Side-chain swaps in a nanobody against an FHA domain-containing protein

Target, an FHA domain-containing protein from Pseudomonadota: MIKLKHIINGAVVSEIAMTEGDFSIGRNHGNSLQLSGGDVSGKHAVLEVVPNSFLPEQLEITIRDLESTNGTYVNNLLVKEKQIEHGDVIRICSYVYRVFDDQSNVGTQTAYFPQ

Starting nanobody, numbered sequentially along its chain: QVQLQESGGGLVQAGGSLRLSCAASGNISSFFTVGWYRQAPGKERELVASILSDGGLVYADSVKGRFTISRDNAKNTVYLQMNSLKPEDTAVYYCAAEVDESGGGYYNYEGMKNYWGQGTQVTVSS

All structures and binding outcomes here are predictions from a modeled interface, not measurements.

1. What does S53->R, in the nanobody's CDR2, do to the starting design? Prediction: The swap is predicted to strengthen binding, and this design becomes the baseline for further swaps. S53 hydrogen-bonds to target S94, whereas arginine only grazes it. Binder D54 also loses its packing against target G37 and a hydrogen bond to the target D39 backbone. These losses do not explain the gain.

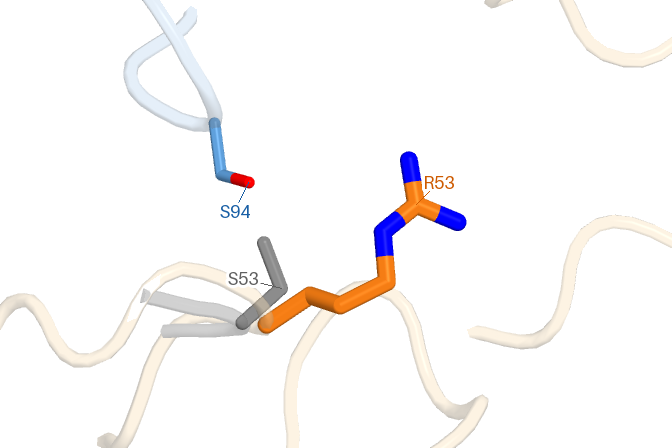
S53->R beside target S94, with the old side chain in gray, the new one in orange and the target in blue. Throughout, dashed lines are the polar contacts of just the one model drawn; only those that persist from model to model count as bonds in the text.

2. How does N114->T in CDR3 compare with the baseline? Prediction: It is computed to be unfavorable, so N114 stays. The asparagine both rests against target N9 and hydrogen-bonds to it. Threonine keeps the packing but loses the bond, probably because its shorter side chain cannot place a polar group where the amide sits.

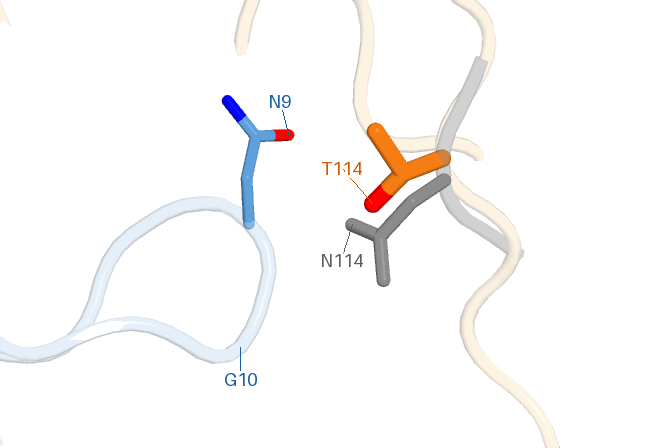
N114->T with target N9 and G10.

3. What if CDR3 gains a negative charge through N108->D? Prediction: This is predicted to weaken binding and is not kept. Asparagine and aspartate are similar in shape, and each makes only marginal contact with target N76. The charge may be responsible, but the contacts offer no explanation.

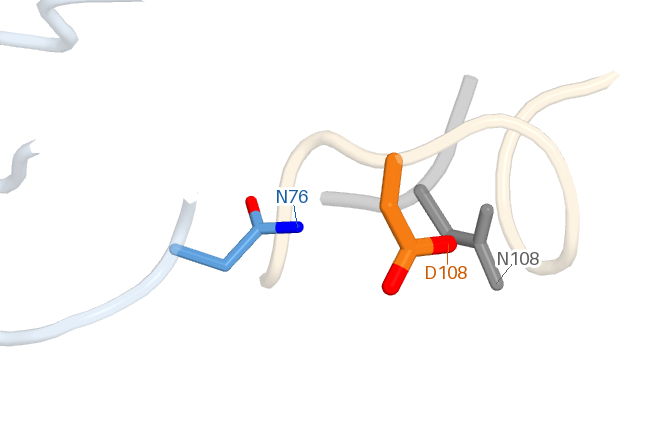
N108->D next to target N76.

4. What happens when E98->Q takes a charge out of CDR3? Prediction: The swap is computed to be strongly unfavorable, and the baseline stands. E98 lies against target I8 and N9 and hydrogen-bonds to the N9 backbone. With glutamine, the nanobody cannot be placed reliably on the target. Since the two side chains are close in size, the carboxylate itself seems to matter.

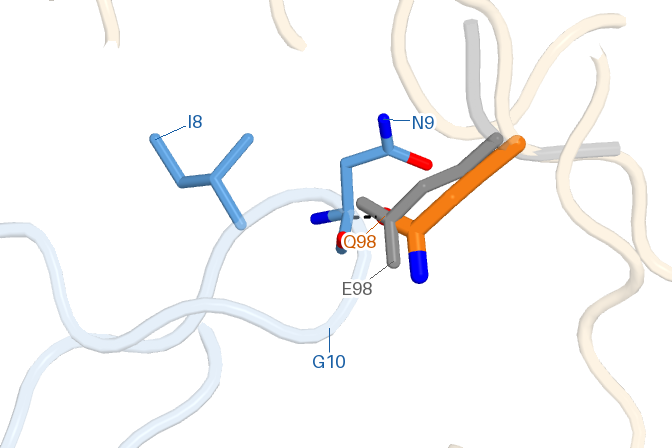
E98->Q with target I8, N9 and G10.

5. And if the charge there is reversed, with E98->R? Prediction: Binding is predicted to weaken greatly, and the design is dropped. No dependable complex emerges to replace the one in which glutamate meets target I8 and N9. Arginine is longer and donates hydrogen bonds where glutamate accepts them, so it probably cannot engage the target backbone in the same way.

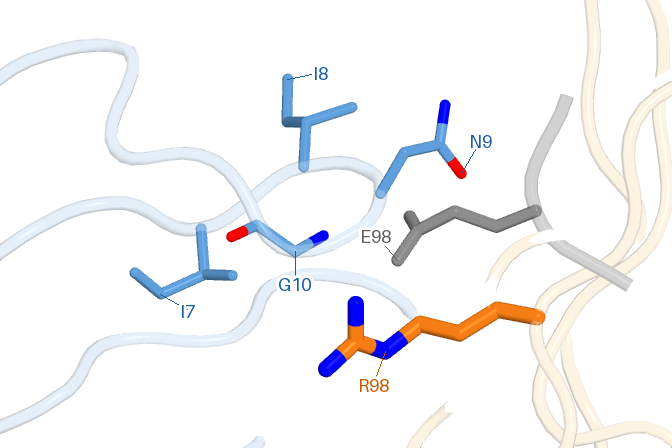
E98->R with target I7, I8, N9 and G10.

6. How does a hydrophobic swap at that position, E98->L, fare? Prediction: It is computed to be highly unfavorable, so E98 remains. Leucine's side chain cannot hydrogen-bond to the backbone of target N9, and the binding geometry becomes uncertain. Taken together, the amide, basic and nonpolar replacements suggest that this site needs an acidic group.

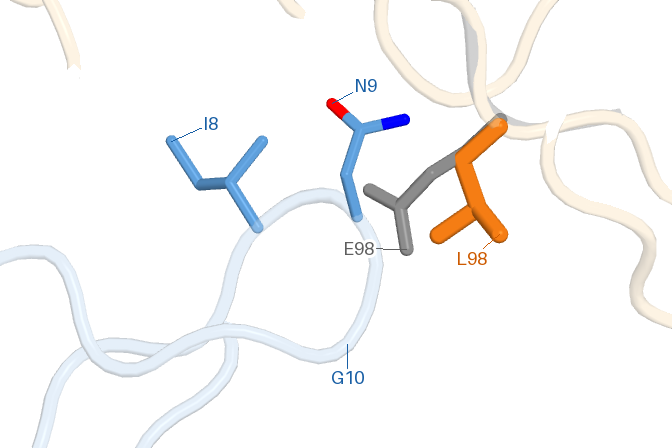
E98->L laid onto the baseline's pose, with target I8, N9 and G10.

7. What comes of trimming a CDR1 side chain with F32->A? Prediction: The swap is predicted to weaken binding sharply and is discarded. The F32 ring sits against target S94 and V96, while the alanine design has no well-defined placement. A methyl group is probably too small to cover that patch.

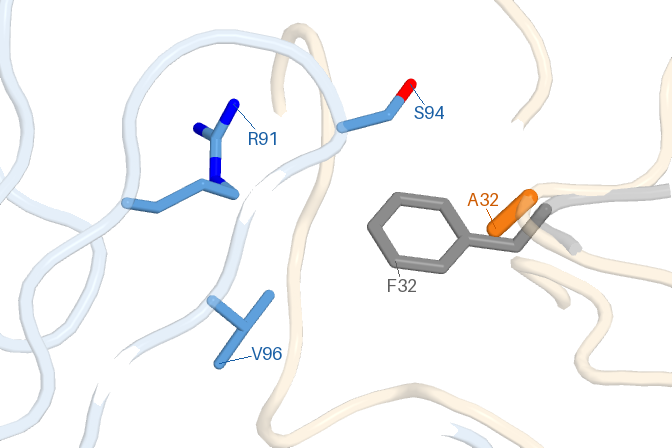
F32->A with target R91, S94 and V96.

8. What is the effect of Y107->S in CDR3? Prediction: This design is computed to be much less favorable, and Y107 is retained. Tyrosine packs against target R91 and V96, and its backbone hydrogen-bonds to target N76. Serine is left just brushing N76. Binder S50 picks up contact with target I8, but that apparently cannot make up for losing the broad aromatic surface and the bond.

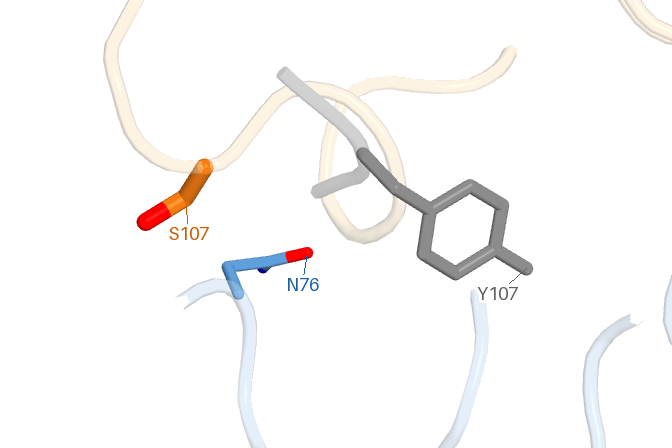
Y107->S near target N76, with the old binder laid onto the new pose.

9. Does A96->N, at the base of CDR3, make a difference? Prediction: It is predicted to weaken binding substantially, so the baseline keeps alanine. A96 has only a light contact with target N9, and the asparagine design yields no trustworthy arrangement. The larger polar group may crowd its surroundings and disturb binder A97 and E98, which both bond to N9 in the starting design.

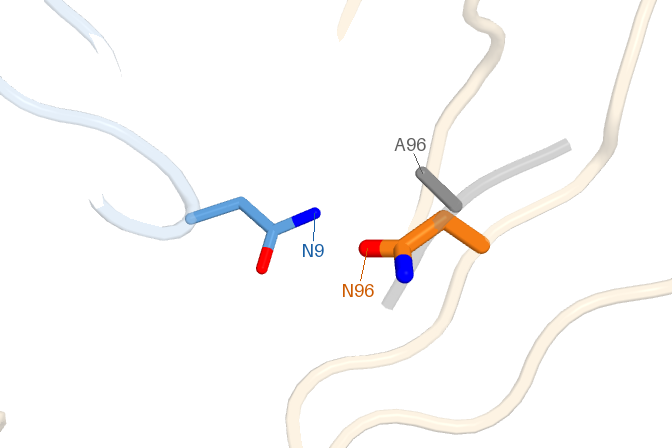
A96->N beside target N9.

10. What about an aromatic residue in CDR2, with R53->Y? Prediction: The swap is computed to be unfavorable, and R53 stays. Tyrosine packs against target C93 and S94, where arginine hardly reaches S94. Binder D54 also gains packing with target G37 and hydrogen bonds to the target G38 backbone. The contacts do not account for the result: both serine and tyrosine engage the target more closely here, yet the predictions prefer arginine.

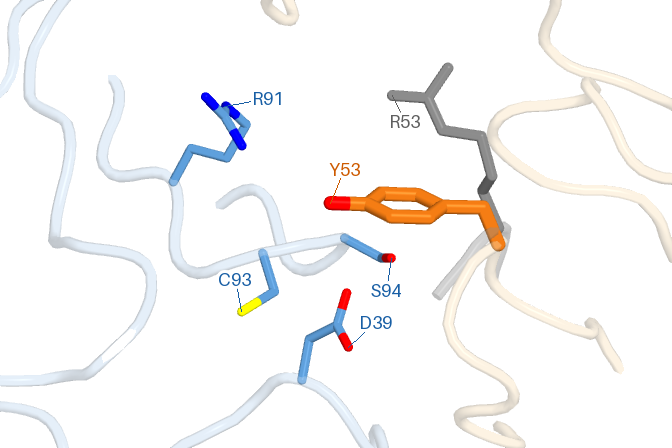
R53->Y with target D39, R91, C93 and S94.

11. How does the design respond to L52->P in CDR2? Prediction: Binding is predicted to weaken severely, and proline is rejected. L52 nestles against target S94 and Y95, but the proline design settles into no reliable position. Proline has less reach, lacks a backbone NH and restricts the chain, so it may both remove packing and distort the loop.

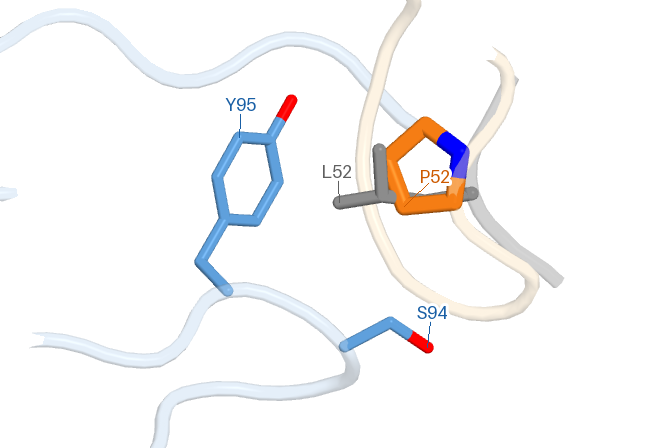
L52->P laid onto the baseline's pose, with target S94 and Y95.

12. What does F32->L, from aromatic to aliphatic, do in CDR1? Prediction: It is computed to be very unfavorable, leaving the baseline unchanged. Phenylalanine covers target S94 and V96, whereas leucine, like alanine, leaves the complex poorly determined. Hydrophobicity alone appears insufficient, which points to the size or flatness of the ring.

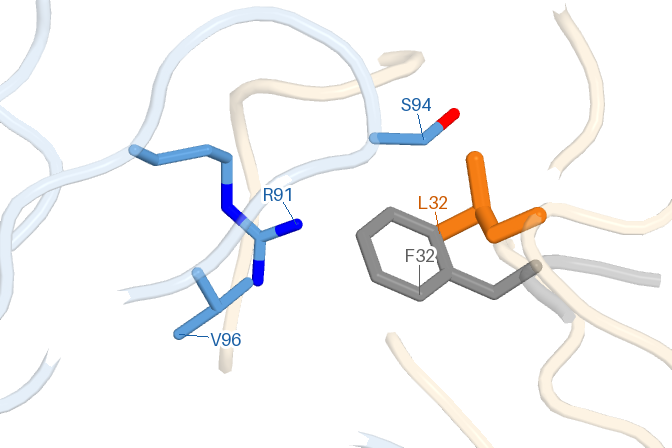
F32->L with target R91, S94 and V96.

13. What follows from the opposite exchange in CDR2, L52->F? Prediction: The swap is predicted to strengthen binding and joins R53 in the baseline. Phenylalanine keeps leucine's contacts with target S94 and Y95 and also reaches target I8. Binder D54 gains packing against target G37 and hydrogen bonds to the backbones of target G38 and D39, while binder F32 loses its packing with target V96. The gain plausibly comes from the larger ring bridging the nonpolar surfaces of I8 and Y95.

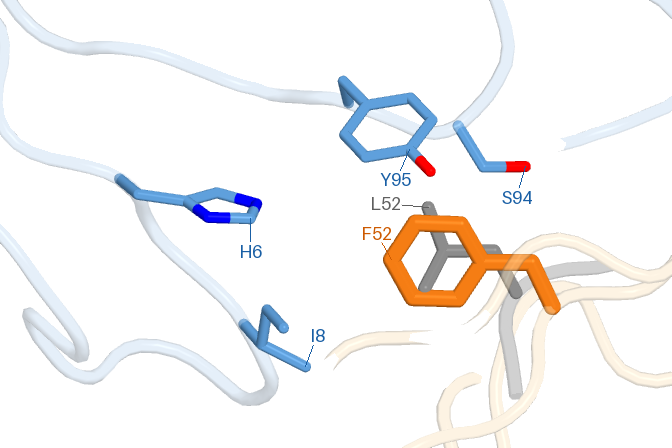
L52->F with target H6, I8, S94 and Y95.

14. What if G56->S adds a small side chain to CDR2? Prediction: This is computed to be strongly unfavorable, and G56 is kept. Glycine only skims target S36, G37 and Y95, yet with serine no credible docking arrangement appears. Those faint contacts explain little. There may be no room for a side chain, or the loop may need backbone angles that suit glycine.

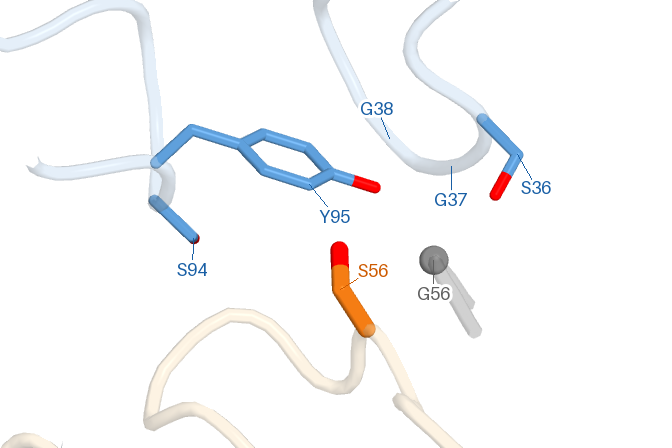
G56->S with target S36, G37, G38, S94 and Y95.

15. How does removing a CDR2 side chain through D54->G turn out? Prediction: It is computed to be favorable, and the design becomes the baseline. D54 packs against target G37 and D39 and bonds to the D39 backbone, but it also holds its negative charge near that of D39. Glycine keeps only the backbone-to-backbone hydrogen bond with target G38. Meanwhile, binder F32 gains packing against target R91 and V96, and its backbone bonds to target S94. Relief of charge repulsion and a better seat for F32 may both contribute.

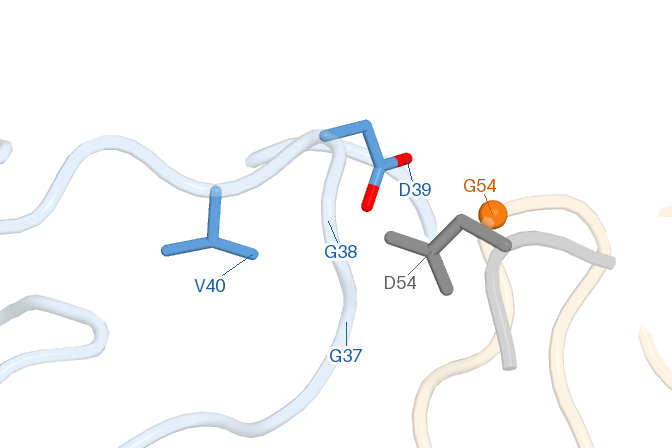
D54->G with target G37, G38, D39 and V40.

16. What does glycine do in CDR3, with N114->G? Prediction: The swap is predicted to weaken binding greatly and is not adopted. Glycine has no side chain to replace asparagine's packing and hydrogen bond with target N9, and the nanobody's placement becomes unreliable. Threonine's smaller penalty suggests that the packing counts as well as the bond, although added loop flexibility could also play a part.

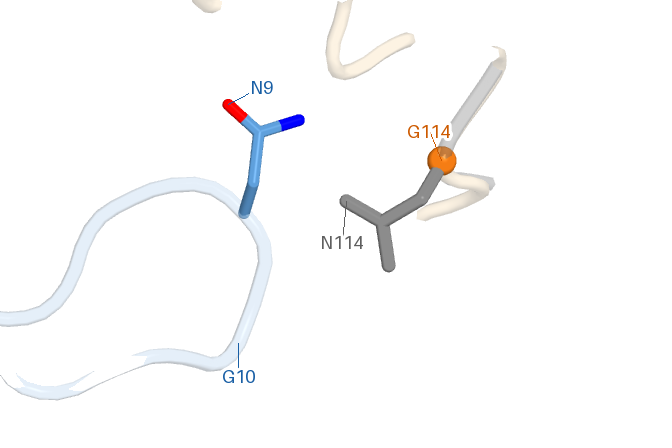
N114->G laid onto the baseline's pose, with target N9 and G10.

Which design comes out best overall? The one carrying S53->R, L52->F and D54->G is predicted to bind far more strongly than the starting nanobody, and its interface is modeled with confidence.

Final sequence: QVQLQESGGGLVQAGGSLRLSCAASGNISSFFTVGWYRQAPGKERELVASIFRGGGLVYADSVKGRFTISRDNAKNTVYLQMNSLKPEDTAVYYCAAEVDESGGGYYNYEGMKNYWGQGTQVTVSS

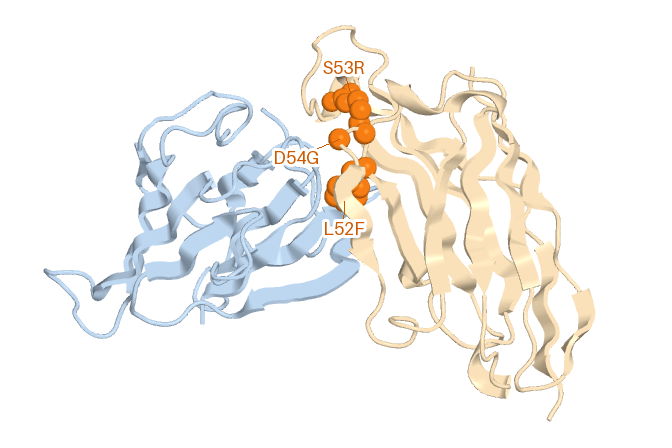
The whole final complex, with the target in pale blue, the binder in pale orange and the side chains that differ from the start as orange spheres.

What does this target want from a binder? Around target I8 and N9, the predictions favor specific polar partners: a glutamate at binder position 98 for the N9 backbone, and an asparagine at 114 that both packs and hydrogen-bonds. Binder Y37 and the A97 backbone also bond to N9, though neither is tested by a swap.

Across target R91, S94, Y95 and V96, the predictions favor aromatic rings. Binder F32 covers R91, S94 and V96, binder F52 links S94 and Y95 with I8, and binder Y107 lies against R91. In CDR2 they favor glycine over aspartate at 54, near acidic target D39, and arginine at 53 for reasons the contacts leave open.

The swaps to avoid, by these predictions, are those that remove the acid at binder position 98, the amide at 114 or the rings at 32 and 107, along with proline at 52, aspartate at 108 and larger residues in place of G56 or A96. Extra contacts alone do not guarantee stronger predicted binding.